# Mutating a nanobody against a DUF4157 domain-containing protein

The target, a DUF4157 domain-containing protein from Gammaproteobacteria: MKDLNSYLHLVVLWAKKHHDLIQEQGAELNEEGMEMARSVGVAEPERIRIMLVDEIPFQEDPVVYSLAKSVGMLSGQVSGITFGHSIYIVKACQSARLYSHEFRHVHQYEVLGSIGAFMDVYLEQVMTFGYHQAPLEKDARQFEAGP

The starting nanobody (VHH): QVQLVESGGGLVQAGGSLRLSCAASGRIFRNTVMGWYRQAPGKQRELVAAIRSDGRTVYGDFVKGRFTISRGNAKNTVYLQMNSLSVEDTAVYYCAAYVLFGTDVGITDPAYYNYWGQGTQVTVSS

Structure prediction before any mutation:
Amino acid sequence: MKDLNSYLHLVVLWAKKHHDLIQEQGAELNEEGMEMARSVGVAEPERIRIMLVDEIPFQEDPVVYSLAKSVGMLSGQVSGITFGHSIYIVKACQSARLYSHEFRHVHQYEVLGSIGAFMDVYLEQVMTFGYHQAPLEKDARQFEAGP
Amino acid sequence: QVQLVESGGGLVQAGGSLRLSCAASGRIFRNTVMGWYRQAPGKQRELVAAIRSDGRTVYGDFVKGRFTISRGNAKNTVYLQMNSLSVEDTAVYYCAAYVLFGTDVGITDPAYYNYWGQGTQVTVSS
């Protein structure tokens, strides 16, 4: 019962913090990245920034970490995560599949209109269906580039 | 997979020149950086030179214009022309390749390179 609403506020704050950090310090797309982002429906690929990291900083925030664990997100390796036009990619996991997957999430943020709007939908889906069966994750997997 | 094979190493007197070659076999991706790293005993690998498929290059600071990286016409071979060699250039030289997907981050960092050759020894005698 300490439920979706009690987490939404904190997740949105965490997402906005990392969105802003990546926008300030991240790298813009190269030509290949621009082409890929457009191919999965991104309208404004020039706004995308990518930060390559050793690991996604879930453990920075105990509430976010606990939620991610509870919905099954951390049972495997998390290779990337998207906040609006901001993306973390784990350095060791770079691939066409991973980049296209995360770019599809950028498209989803564009359609839903804000980080807050996206997280409202996304958290409901992962709490209802689990991480792997969340419709937004299934959509992103449908648009993954092949090998 | 890509396999990288170096050649052209050996013993050379200070002030001399060597030309290293790296032949890539297997599938080469369109957006692949190829380059040369070197490692002396007890030291970390350091960038010598890298070249993108479009011909843009980057060099390690110690090169100071003495070395030139180039790509062969078929783009499956890279060369390192090494001039004005000194004892400080003695090391194992590795050919390496890094596939770029969305950004150009990491071209100068050996931790990002996916494929490595076995290395070729360059020894510069005084």

The site combines target helices, strands and loops, and the nanobody reaches it mostly through CDR3. Binder Phe101 lies against target Gln94, Ser95, Ala96 and Tyr99, while the next three residues hydrogen-bond to target Asn30. Binder Val105 and Tyr112 rest on target Leu52, and Asn31 in CDR1 touches target Glu32.

Numbering is sequential along each chain and follows no antibody scheme. All structures and changes in binding described here are computed predictions, not measurements.

## Candidate 1: F101T

Threonine replaces binder Phe101, whose ring contacts target Gln94, Ser95, Ala96 and Tyr99. The candidate ranks far lower than the starting design, with no reliable pose. A short, polar, β-branched side chain probably cannot cover the surface that the ring buries.

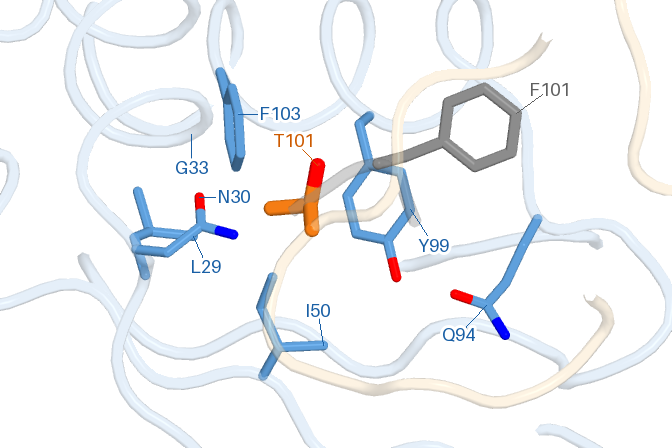
F101T near target Asn30, Gln94 and Tyr99, with the old side chain in gray, the new one in orange and target residues in blue. The close-ups each come from a single predicted structure, whose polar contacts are dashed; the description keeps to bonds found in a majority of the models.

## Candidate 2: F101L + T103S + Y112H

Binder Phe101 becomes leucine. Thr103, which touches target Ala27 and Ile50 and bonds to Asn30 through its backbone, becomes serine, and histidine replaces Tyr112 against target Leu52 and Lys91. This is a far poorer predicted binder that cannot be placed with confidence. Trimming three packing side chains may remove too much nonpolar surface, though their effects cannot be separated.

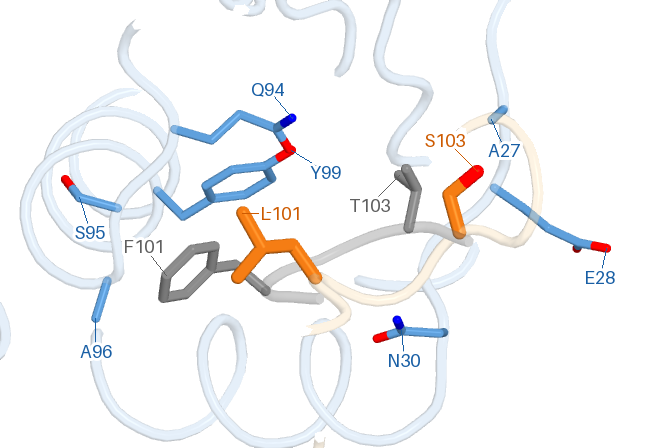
F101L and T103S, overlaid on the earlier pose near target Ala27, Asn30 and Tyr99.

## Candidate 3: F101R

Arginine takes the place of the binder's Phe101 ring beside target Ala96 and Tyr99. The modelled interaction gets much weaker, and no convincing pose emerges. Arginine has ample reach, so the likely problem is burying a charge against uncharged residues.

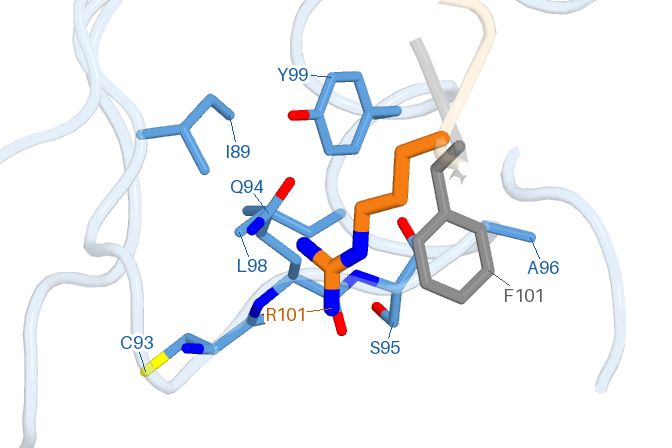
F101R, overlaid on the earlier pose near target Gln94, Ser95, Ala96 and Tyr99.

## Candidate 4: F101Y + G102T + T103F + N114G

Binder Phe101 gains a hydroxyl, while Gly102 and Thr103, both backbone-bonded to target Asn30, grow into threonine and phenylalanine. Asn114, which has no lasting contact, becomes glycine. The combination underperforms badly in silico. There is no dependable structure to inspect, but three enlarged neighbours may crowd the stretch that meets Asn30.

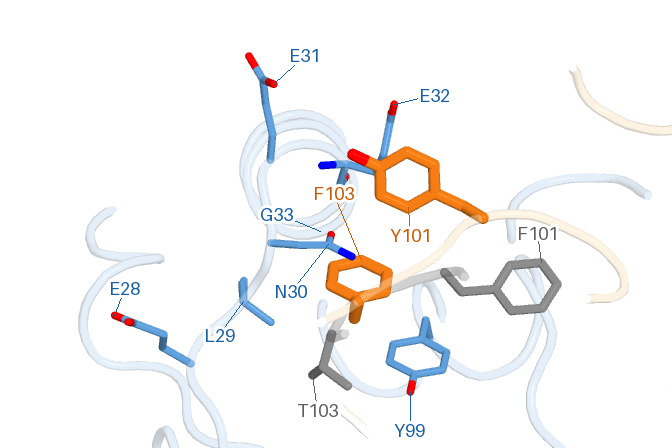
F101Y and T103F, overlaid on the earlier pose near target Glu28, Asn30 and Tyr99.

## Candidate 5: Y112F

This mutation removes only the hydroxyl of binder Tyr112, which lies against target Leu52 and Lys91. It is predicted to impair binding severely, so the starting design remains the running best. The pose becomes uncertain, and the contacts do not explain why, since phenylalanine should offer similar packing.

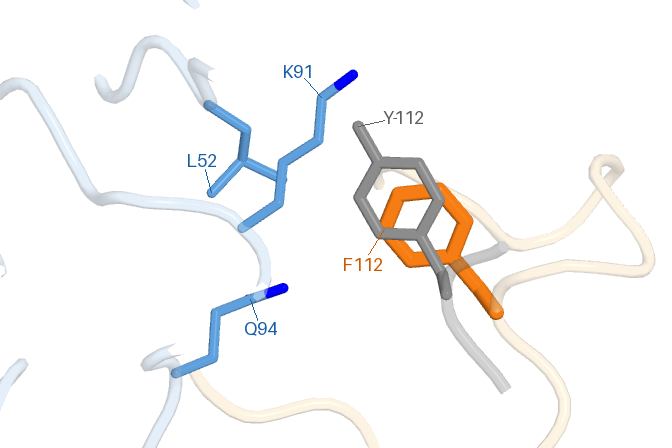
Y112F beside target Leu52, Lys91 and Gln94.

## Candidate 6: V99P

Proline replaces binder Val99, a CDR3 residue with no consistent target contact. The candidate ranks higher and becomes the running best. Pro99 makes no stable contact either, but binder Leu100 gains a backbone hydrogen bond to target Asn30, and binder Phe29 now touches target Glu32. Proline restricts the backbone and plausibly holds the loop in a shape that suits the site.

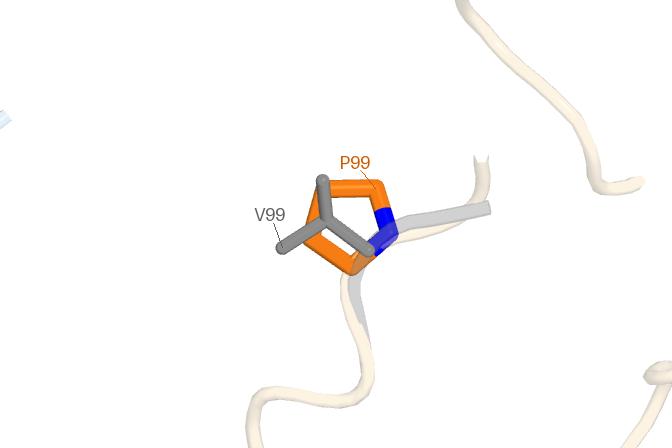
V99P in the binder, with no target residue close enough to draw.

## Candidate 7: F101L + G102V

Leucine replaces binder Phe101 on the patch around target Tyr99, and valine replaces Gly102, whose backbone pairs with that of target Asn30. The result is a poorer predicted binder than the running best.

The pose shifts. Leu101 takes over the Asn30 bond and contacts target Glu32, Gly33, Met36 and Tyr99, while Val102 meets target Ala27, Glu28 and Ile50. Binder Phe29 gains contacts with target Met36, Ser95 and Ala96, but binder Thr103 loses its packing and its Asn30 bond, which may outweigh the gains.

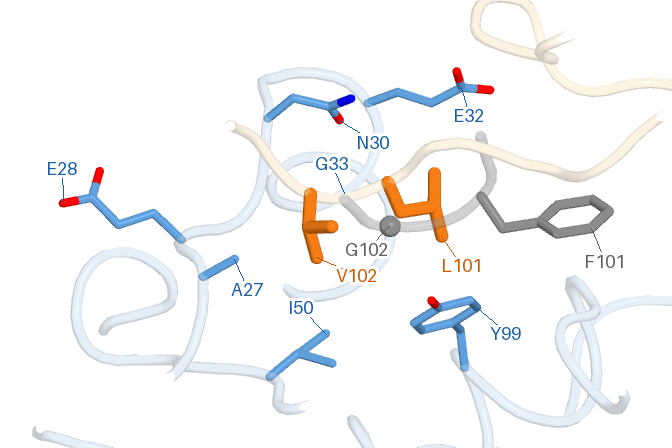
F101L and G102V among target Ala27, Asn30, Glu32, Ile50 and Tyr99.

## Candidate 8: F29P + F101L + N114S

Binder Phe29, which touches target Glu32, becomes proline. Phe101, against target Gln94, Ser95, Ala96 and Tyr99, becomes leucine, and the unengaged Asn114 becomes serine. The modelled interaction gets stronger, and all three mutations are carried forward.

Leu101 keeps only Ser95 and Tyr99, and neither Pro29 nor Ser114 holds a steady contact. Leucine is evidently acceptable here, but the contacts do not account for the gain.

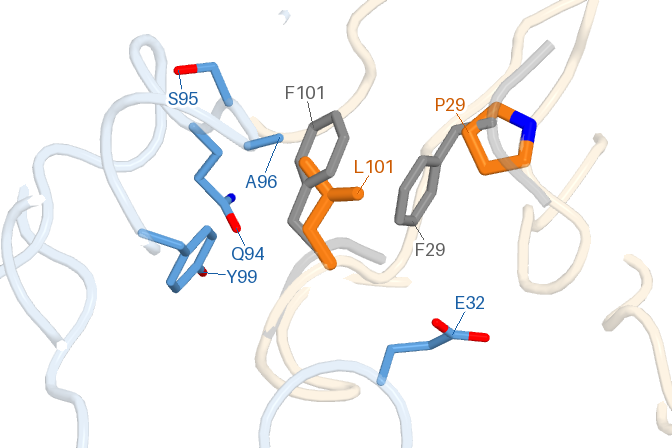
F101L and F29P near target Glu32, Ser95 and Tyr99.

## Candidate 9: Y98R + L101V + G102A + A111V

Arginine replaces binder Tyr98, which hydrogen-bonds to target Gln94, and valine replaces Leu101 against target Ser95 and Tyr99. Gly102, paired with target Asn30, becomes alanine, and Ala111, grazing target Lys91 and Ala92, becomes valine. The candidate ranks far lower and has no trustworthy pose. Losing the Gln94 bond and shortening residue 101 are both plausible causes.

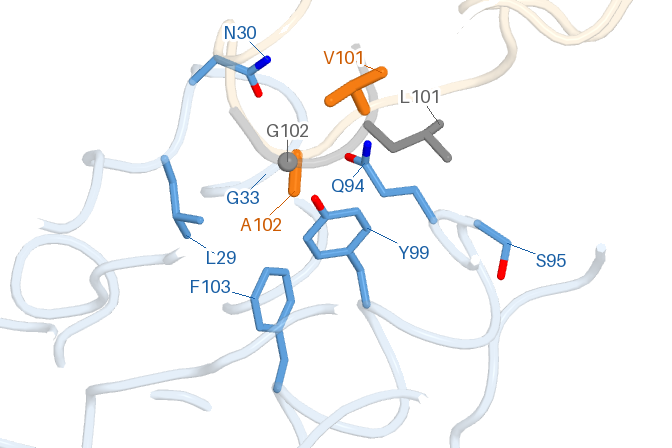
L101V and G102A near target Asn30, Ser95 and Tyr99.

## Candidate 10: Y98S + L100I + D104T + D109S

Serines replace binder Tyr98, bonded to target Gln94, and Asp109, which just reaches target Lys91. Leu100 and Asp104, both bonded to target Asn30, become isoleucine and threonine. Predicted binding is greatly impaired, leaving the complex poorly defined. Two new β-branched residues might distort the loop around Asn30, but no single mutation can be blamed.

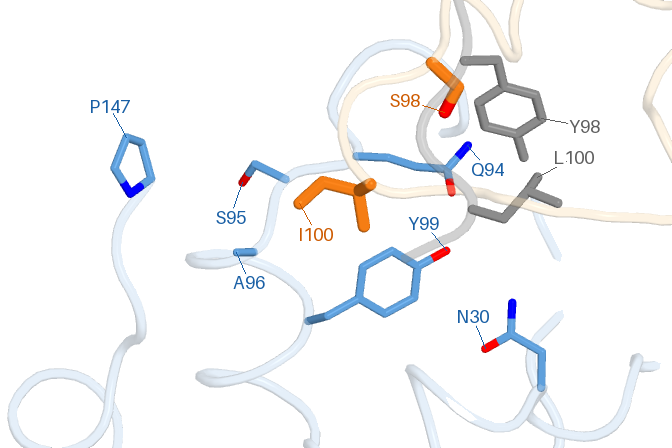
L100I and Y98S, overlaid on the earlier pose near target Asn30, Gln94 and Tyr99.

## Candidate 11: L101N

Binder Leu101, against target Ser95 and Tyr99, becomes asparagine, which is similar in size but polar. It underperforms the running best in silico. Asn101 touches the same residues, yet binder Tyr98 loses its bond to target Gln94, and binder Leu100 its bond to target Asn30. A nonpolar side chain probably seats this whole stretch better.

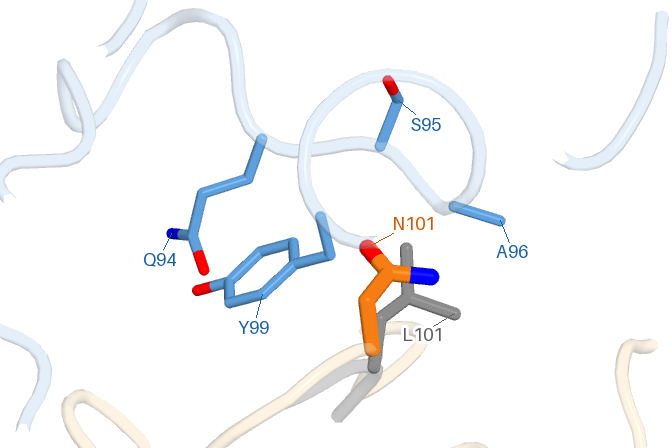
L101N beside target Gln94, Ser95, Ala96 and Tyr99.

## Candidate 12: G102V + T103K

Valine and lysine replace binder Gly102 and Thr103, which both bond to target Asn30, with Thr103 also covering target Ala27 and Ile50. The pair is predicted to improve binding and gives the new running best.

In a shifted pose, Val102 takes over Ala27 and Ile50. Lys103 lies along target Glu28, Leu29 and Asn30, making a backbone hydrogen bond and a salt bridge with Glu28. Binder Arg30 and Asn31 gain backbone bonds to target Glu32. In exchange, binder Tyr98 and Asp104 lose their hydrogen bonds, and Leu101 leaves target Ser95.

In candidate 7, Val102 comes with a displaced Thr103. Lysine may make such a shift worthwhile by finding a new partner, although those designs also differ at binder positions 29 and 114.

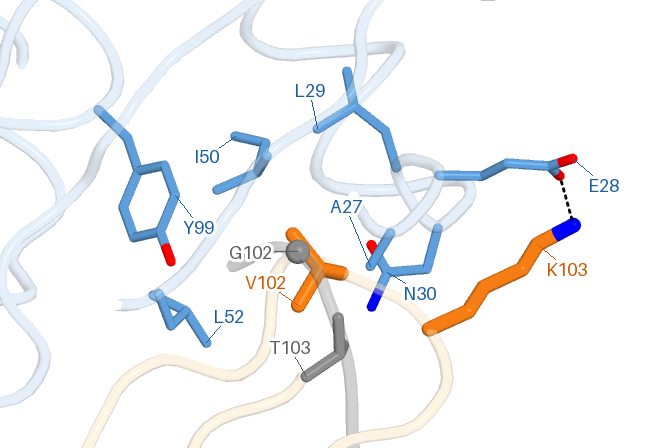
T103K and G102V near target Ala27, Glu28, Asn30 and Ile50, with the old binder overlaid on the new pose.

## Candidate 13: V102N + S114M

Asparagine replaces binder Val102 on target Ala27 and Ile50. Methionine replaces Ser114, which by now sits against target Ala92, Cys93 and Gln94 and bonds to the Gln94 backbone. This is a much poorer predicted binder, without a credible pose. Either change could be responsible, since an amide is a poor match for a nonpolar patch, and methionine is bulkier than serine and lacks its hydroxyl.

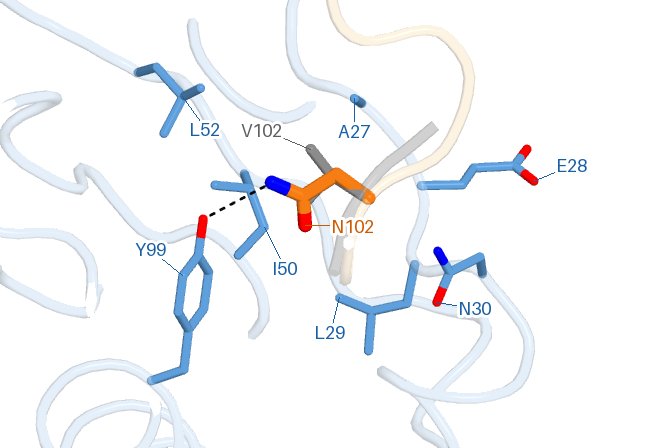
V102N near target Ala27, Ile50 and Tyr99.

## Candidate 14: N31D + K103Q + Y112F

Binder Asn31, hydrogen-bonded to target Glu32, becomes aspartate, and Lys103, salt-bridged to target Glu28, becomes glutamine. Tyr112, on target Leu52 and Lys91 and now backbone-bonded to Gln94, becomes phenylalanine. The modelled interaction gets weaker.

Backbone bonds survive at all three positions, but Asp31 puts a negative charge beside Glu32. Gln103 bonds to the backbone of target Leu29 and forfeits the salt bridge. Phe112 keeps its packing, so electrostatics is the likeliest cause, though candidate 5 warns against assuming Y112F is harmless.

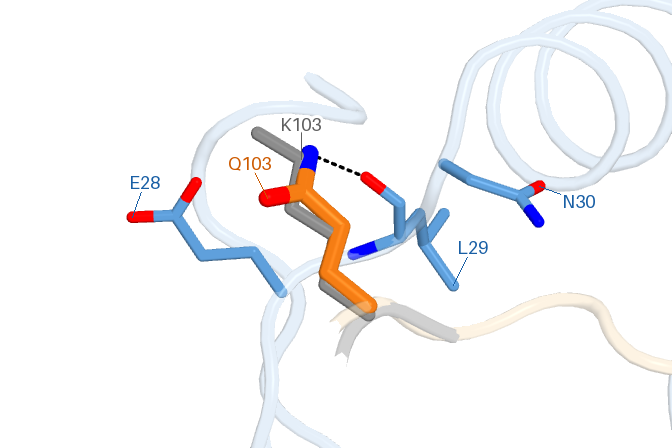
K103Q beside target Glu28, Leu29 and Asn30.

## Candidate 15: Y112A + S114N + Y115H

Alanine replaces binder Tyr112 on target Leu52 and Lys91, asparagine replaces Ser114 against target Ala92 to Gln94, and histidine replaces Tyr115 on target Ser95. The candidate ranks far below the running best.

Ala112 only brushes Lys91 and Gln94. Asn114 keeps the Gln94 bond but leaves Ala92 and Cys93, and His115 disengages. Binder Asp109 gains a salt bridge to Lys91 and binder Asn31 settles against target Glu32, apparently too little to offset the lost packing.

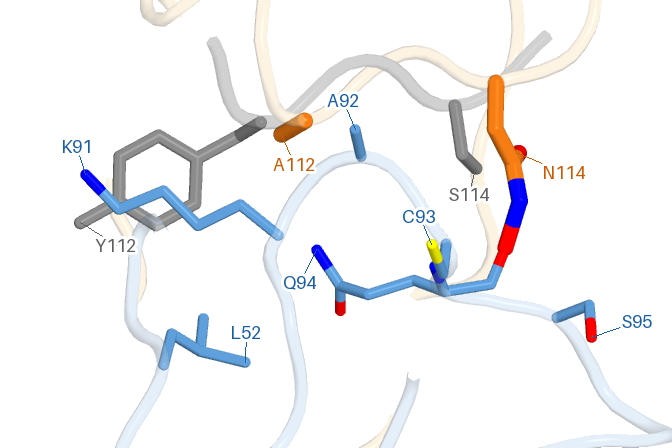
S114N and Y112A near target Leu52, Lys91, Ala92 and Gln94.

## Candidate 16: I28L + N31S + Y98L + D104G

Binder Ile28 and Asp104, neither in steady contact, become leucine and glycine. Serine replaces Asn31, bonded to target Glu32, and leucine replaces Tyr98, now only skimming target Gln94. The candidate outperforms the running best in silico and replaces it.

The mutated positions behave much as before, with Ser31 preserving the Glu32 bonds. Elsewhere, binder Arg30 gains a salt bridge to Glu32 and binder Val102 reaches target Tyr99, while binder Tyr115 leaves target Ser95. The benefit looks indirect, perhaps an adjustment of the loops, and cannot be assigned to one mutation.

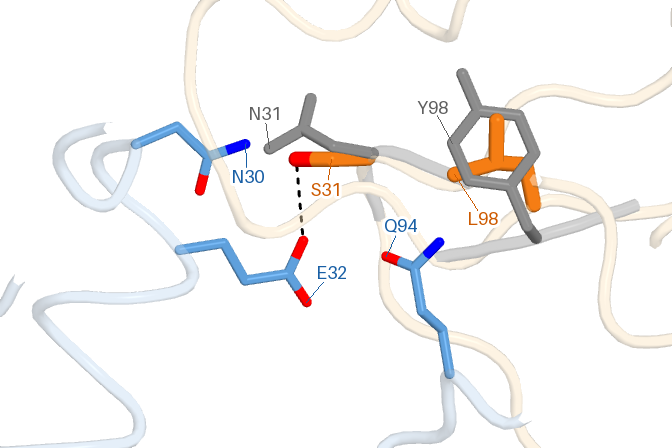
N31S and Y98L near target Asn30, Glu32 and Gln94.

## The resulting design

Candidate 16 is the best overall: QVQLVESGGGLVQAGGSLRLSCAASGRLPRSTVMGWYRQAPGKQRELVAAIRSDGRTVYGDFVKGRFTISRGNAKNTVYLQMNSLSVEDTAVYYCAALPLLVKGVGITDPAYYSYWGQGTQVTVSS

It carries I28L + F29P + N31S + Y98L + V99P + F101L + G102V + T103K + D104G + N114S. It ranks far higher than the starting design, and its interface is predicted with confidence.

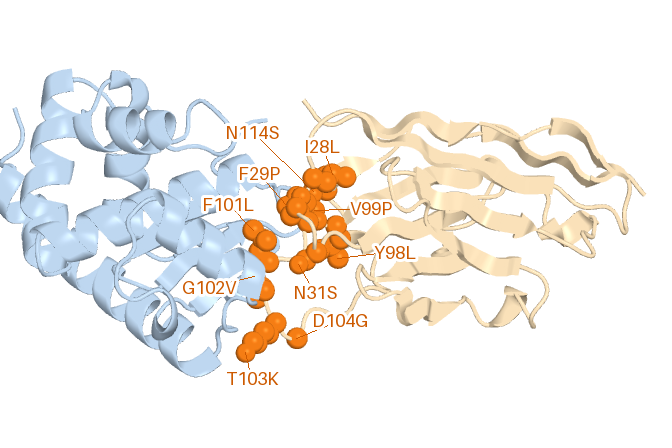
The whole final complex, with the target in pale blue, the binder in pale orange and side chains that differ from the start as orange spheres.

## What this target wants from a binder

The predictions favor a CDR3 whose backbone bonds to the target loop, with binder residues 100 and 101 meeting Asn30 and residue 103 meeting Glu28. Binder Pro99, the only improvement isolated as a single mutation, probably shapes this stretch.

Nonpolar side chains suit its centre: Leu101 against target Gly33, Met36 and Tyr99, and Val102 against target Ala27, Ile50 and Tyr99, though valine appears in a higher-ranked design only alongside Lys103. Nearby acids favor positive charges and hydrogen-bond donors, with Lys103 at target Glu28, Arg30 at target Glu32 and Glu35, and Ser31 also at Glu32. Further along CDR3, the models retain Val105 and Tyr112 on target Leu52 and a small polar Ser114 at the backbone of target Gln94.

The predictions argue against polar or charged residues at binder position 101 and against trimming Tyr112. Less certainly, because the mutations come in groups, they also disfavor a polar residue at 102, an acid at 31, loss of the charge at 103 and extra bulk at 114.